# Reading a minibinder's interface with a Cse3 protein

The starting design is a 69-residue minibinder that sits against the strands and adjoining loops of a Cse3-family CRISPR-associated protein from Gammaproteobacteria.

Target: MMYISMVALSVIDTYEQHQAIWELFPNSSERKRDHLFRVENINTSGQVMVLLQSASEPQSNVKATVLQSKLFDPQISQGEYYKFKLLANPTKCLSQGKKVIEIKDENEQIQWLQRKLRGANVTVTALESVLVKSRKSFTSRFVCFEGILQVDKPDQIYSVLVMGIGRKKHAGAGLLSLAKAS

Starting design: SSSEEEYDPEILAELKALIDELARRAGYEFTPSERSAVLFLLFFMHNLGLDVRIIAEAVIEAGQARRRQ

The binder's second helix sets L41, F44, M45, N47 and L48 against the target. The following loop makes backbone hydrogen bonds to target Q68 and K70, and the third helix runs past target M6 and L67 to the loop around S45.

Every structure and binding effect here is computed rather than measured. Each step mutates the current lead, the best design so far. Mutations are always in the binder, and target residues are identified as such.

## 1. E6->W/F43->W/R66->A

E6 grazes target K83, F43 has no stable partner, and R66 hydrogen-bonds to the backbone of target T44. Would these mutations make a stronger or weaker binder?

Stronger, by prediction, and the variant becomes the current lead. W6 rests on target K83 and I148, W43 on target K83 and A179, and A66 on target S45. The added nonpolar contact may outweigh the lost hydrogen bonding, though no mutation is tested alone.

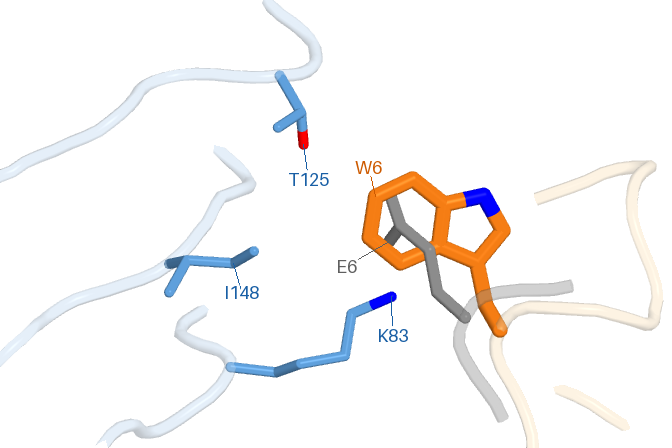
E6->W beside target K83, T125 and I148, with the old side chain gray, the new one orange and target residues blue. Here and below, any dashes link polar atoms that lie close in one sampled model; some don't hold up in repeat predictions, and the text doesn't count them.

## 2. F44->Y/A65->R

F44 lies against target F84, K85 and S177 to A179, while A65 makes no lasting contact. Should this be considered a gain-of-binding variant?

No, it is predicted to lose binding. The binder shifts, Y44 meets target L51, S177 and L178, and R65 finds no partner. W43 leaves target K83 and A179, which may explain the loss.

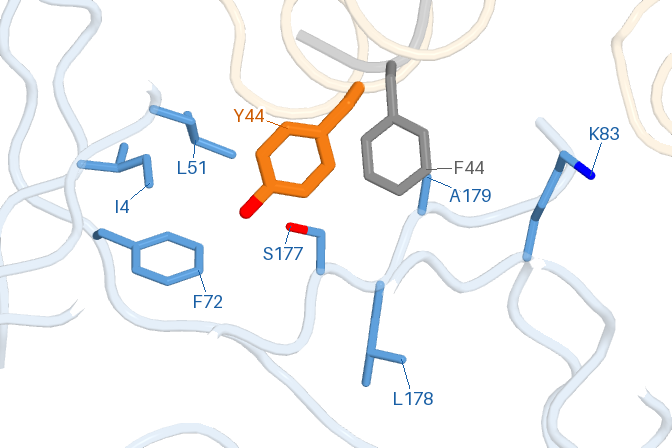
F44->Y among target I4, L51, F72, S177 and L178.

## 3. F44->M/L50->F/I55->V

F44 covers the patch around target S177, L50 touches target I4 and Q68, and I55 meets target M6. Do these mutations undermine what the current lead does well?

Yes, predicted binding falls sharply. F50 reaches more of the target, but M44 gives up target F84 and K85, V55 only brushes target M6, and W43 loses its contacts. Extra bulk in the loop apparently cannot offset looser packing by both helices.

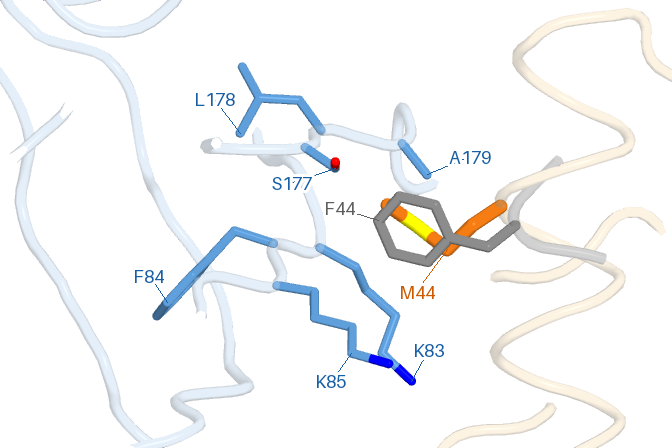
F44->M near target F84, K85 and S177 to A179.

## 4. L41->S/F44->P/A58->I

L41 rests on target E40, F44 spans target F84 and S177, and A58 skims target M49 and L67. Would you call the mutated binder stronger or weaker?

Weaker, as modelled. In a shifted pose, S41 hydrogen-bonds to the backbone of target E40, I58 meets target N43, and P44 keeps only target K85. Proline lacks the aromatic face and probably strains the helix.

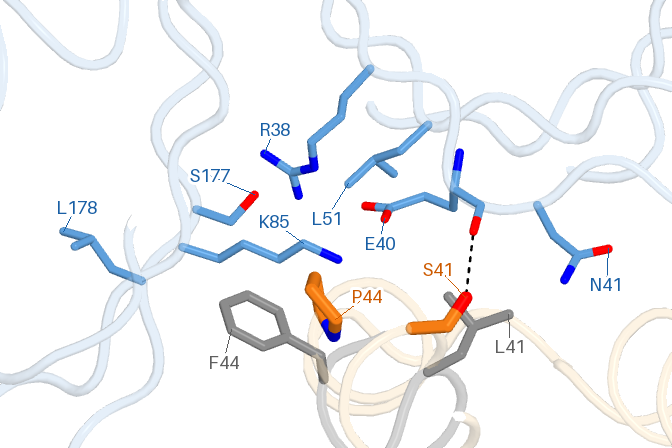
L41->S/F44->P with target E40, L51, K85 and S177.

## 5. F44->P/L48->V/G49->I

F44 sits by target S177, L48 contacts target L51 and F72, and G49 lightly touches target K70. Does this variant count as a gain in binding?

No, it is predicted to lose heavily. The binder cannot be placed reliably, leaving no contacts to interpret. Proline and valine both suit helices poorly, and isoleucine may hinder a turn that glycine allows.

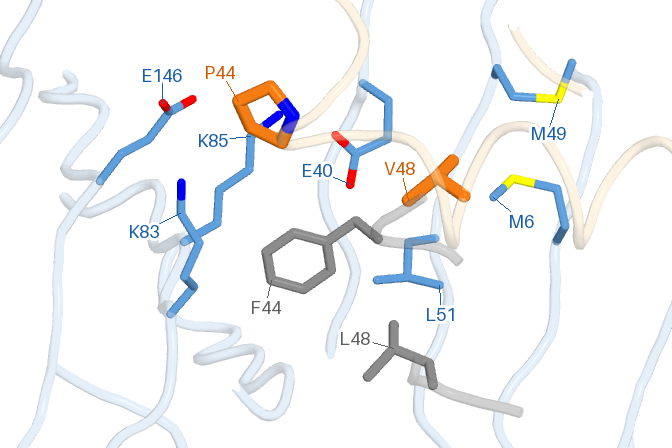
F44->P/L48->V laid onto the earlier design's pose, near target M6, E40, L51 and K85.

## 6. W43->Y/F44->Y

W43 leans on target K83 and A179, and F44 on target F84, K85 and S177 to A179. Does this pair undermine the current lead's strengths?

No, it builds on them, with a large predicted gain, and is carried forward. Y43 keeps the old contacts and hydrogen-bonds to the backbone of target K180. The binder shifts, bringing Y44 onto target I4 and L51 and pairing the backbone of W6 with that of target S182. Since F44->Y also appeared in step 2, the new bond from Y43 is a plausible contributor, though it is not isolated.

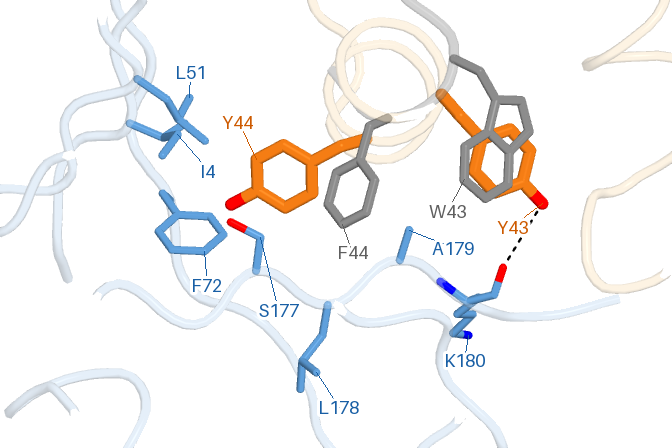
W43->Y/F44->Y with target I4, L51, A179 and K180.

## 7. W6->D/Y44->Q/D51->S

W6 nestles among target Y81, K83, I148 and A181, Y44 covers target I4 and L51, and the D51 backbone bonds to target Q68. Would these mutations leave binding stronger or weaker?

Far weaker in the prediction, with the binder docked differently. Q44 hydrogen-bonds to target K85, and the D6 and S51 backbones to target K83 and Q68 respectively. Polar glutamine is probably a poor substitute for a ring on a nonpolar patch.

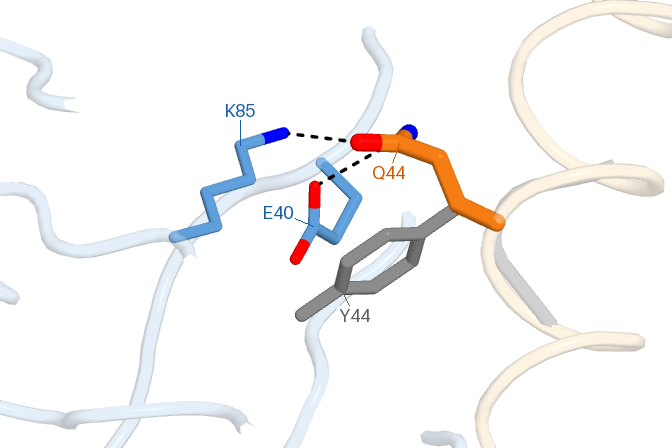
Y44->Q near target E40 and K85, with the old binder laid onto the new pose.

## 8. S33->Y/V59->D

In the second helix S33 just reaches target I42, and in the third V59 rests on target M49. Should we expect a gain of binding?

No, the computed loss is large. Y33 meets target E128, D59 lies against target T44, and Y43 leaves target K83. Trading a nonpolar partner of methionine for a charge is a likely cost, though the tyrosine may contribute.

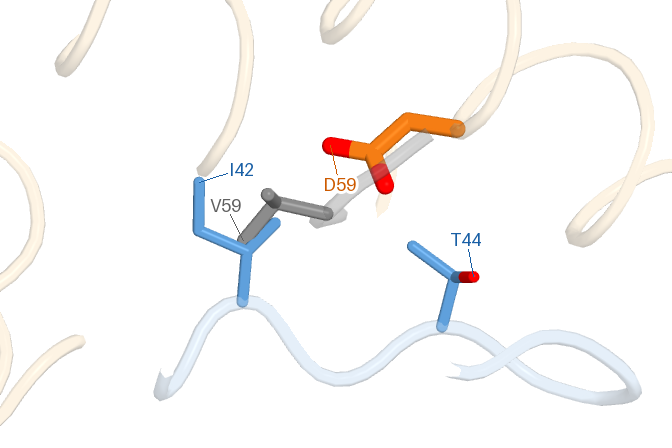
V59->D near target I42 and T44, with the old binder laid onto the new pose.

## 9. W6->G/Y44->F/L48->N

W6 lies among target Y81, K83, I148 and A181, Y44 on target I4, L51, S177 and L178, and L48 on target I4 and F72. Do these mutations undercut the current lead?

No, predicted binding improves, and this variant takes over. G6 keeps the backbone bond to target S182, F44 adds target F72, and N48 still touches that ring. The E5 backbone gains a bond to target K83. Phenylalanine may suit the nonpolar patch better, and position 6 seems able to work through its backbone alone.

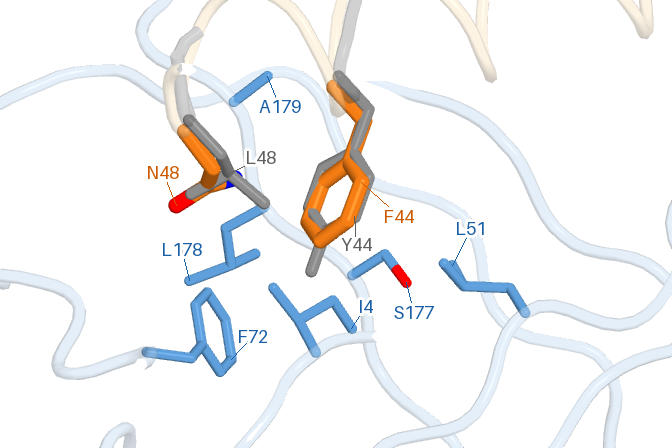
Y44->F/L48->N among target I4, L51, F72 and L178.

## 10. F44->Y/A62->Y

F44 contacts target I4, L51, F72, S177 and L178, and A62 touches target M49. With tyrosine at both positions, is the binder stronger or weaker?

It is predicted to be weaker. Y44 loses target F72, and although Y62 adds target A8 and Q47, the A66 backbone loses its bond to target S45. The hydroxyl at 44 may fit less well, or the bulk at 62 may displace the helix end.

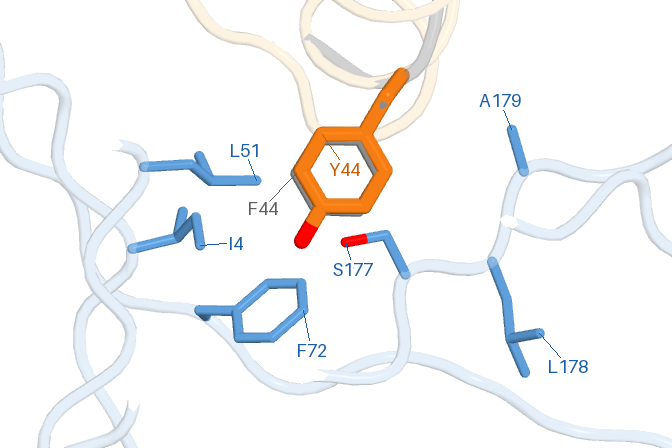
F44->Y beside target I4, L51, F72 and S177.

## 11. D51->N/A66->Y

The D51 backbone bonds to target Q68, while A66 touches target N43 and bonds to target S45. Is this a gain-of-binding variant?

No, modelled binding drops. N51 keeps its bond, but Y66 merely rests on target S45, and binder E34, A62 and Q69 all lose contacts. A large ring may keep the third helix from settling against the target loop.

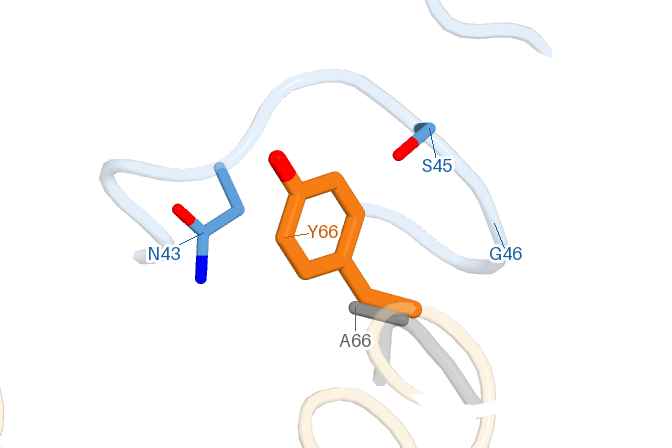
A66->Y next to target N43, S45 and G46.

## 12. A37->Y/F44->T/L50->H

A37 grazes target E40, I42 and K85, F44 fills the patch around target L51, and L50 meets target I4, Q68 and K70. Do these mutations erode what the current lead does well?

Yes, severely, according to the prediction. No trustworthy pose emerges, so contacts cannot explain the result. Replacing both F44 and L50 with more polar residues plausibly removes much of the hydrophobic interface.

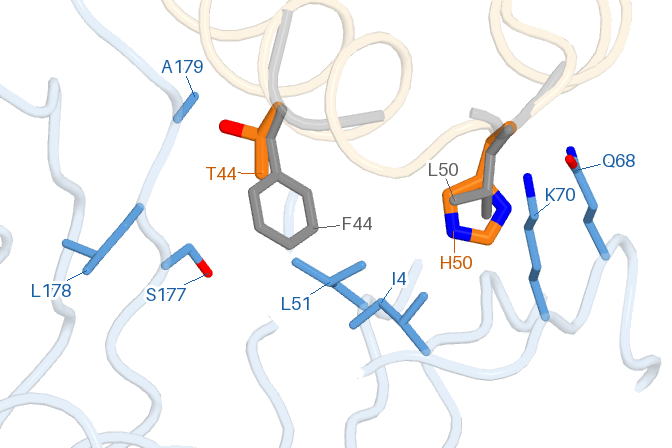
F44->T/L50->H laid onto the earlier design's pose, near target I4, L51, Q68 and K70.

## 13. F40->D/G49->Q

F40 lies across target K83, F84, K85 and S177, and the G49 backbone bonds to target K70. Would you call the result a stronger or weaker binder?

Much weaker, as computed. Q49 keeps the bond. D40 forms a salt bridge with target K85 but sits near the like charge of target E146, and F44 slips off target I4 and L51. The ion pair probably cannot repay the repulsion and lost packing.

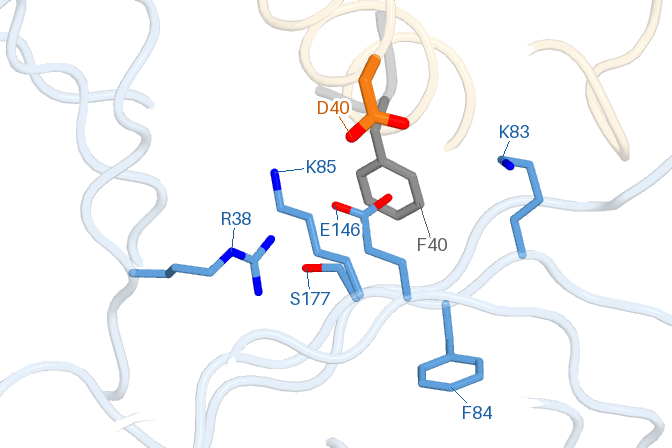
F40->D with target K83, F84, K85 and E146.

## 14. G6->L/A37->Y/N48->V

G6 pairs with the backbone of target S182, A37 skims target E40 and I42, and N48 touches target F72. Should this variant be expected to gain binding?

No, a large loss is predicted. L6 keeps the pairing and adds target I148, Y37 meets target E40 and N41, and V48 adds target I4. However, binder E34, L50 and A66 lose interactions, so the new side chains may unsettle the wider fit.

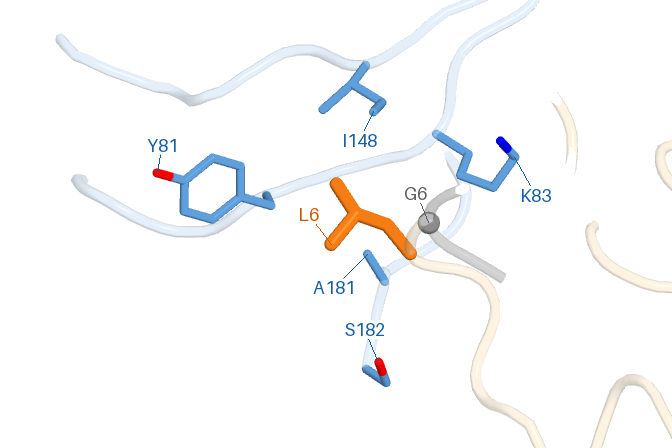
G6->L beside target Y81, K83, I148 and S182.

## 15. F40->Y/I55->N

F40 covers target K83 to K85 and S177, and I55 sits on target M6 and L67. Does this pair undermine the current lead?

Yes, modelled binding is far weaker. Y40 retains most of the packing and hydrogen-bonds to the backbone of target S177. N55 loses target L67, and the binder's tail releases target S45. An amide on nonpolar surface is a likely culprit, although Y40 cannot be cleared.

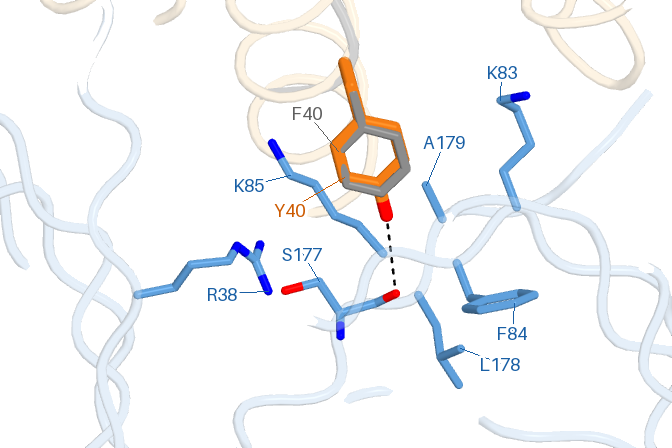
F40->Y near target K83, F84, K85 and S177.

## 16. D8->N/G49->E/A66->L

D8 brushes target S182, the G49 backbone bonds to target K70, and A66 engages target N43 and S45. Would these mutations give a stronger or weaker binder?

Weaker, by prediction. N8 settles on target S182 and E49 keeps its bond. L66 touches target T44 and S45 without the hydrogen bond, while binder E34, L50 and Q69 lose contacts. As in step 11, bulk at 66 may be the trouble.

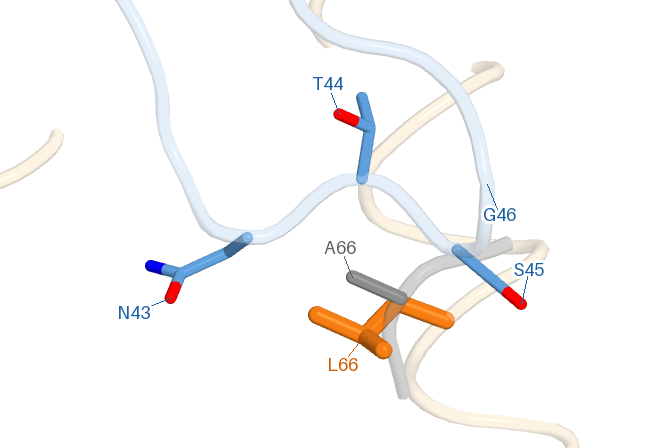
A66->L alongside target N43, T44, S45 and G46.

## What this target wants from a binder

The best design overall comes from step 9. It carries E6->G/F43->Y/L48->N/R66->A relative to the start and is predicted to bind far better, with a confidently modelled interface.

Final design: SSSEEGYDPEILAELKALIDELARRAGYEFTPSERSAVLFLLYFMHNNGLDVRIIAEAVIEAGQAARRQ

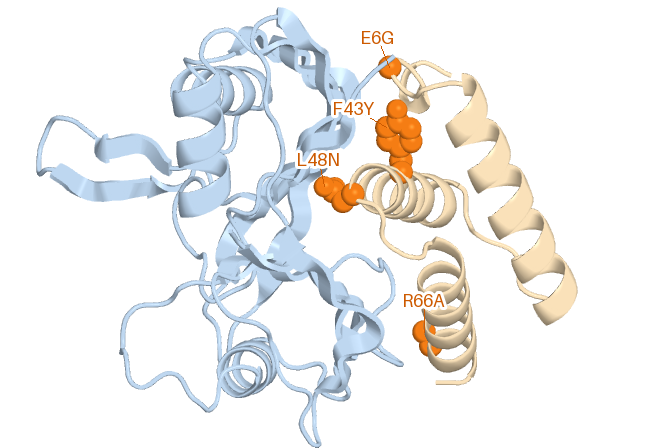
The whole final complex, with the target pale blue, the binder pale orange and side chains that differ from the start as orange spheres.

Because mutations come in groups, preferences at single positions remain inferences. The predictions favor an aromatic face on the second helix: F40 across target K83 to K85, Y43 bonding to the backbone of target K180, and F44 on target I4, L51, F72 and L178. Tyrosine can serve at 44, but every variant with a nonaromatic residue there fares worse.

Around this core, they favor nonpolar L50, I55 and V59, and small side chains at 37, 62 and 66. Positions 6, 49 and 51 contribute backbone hydrogen bonds, and asparagine is accommodated at 48. They argue against proline in the second helix, an acid near target E146, polar replacements at 55 or 59, and bulk that adds local contact while loosening the rest of the interface.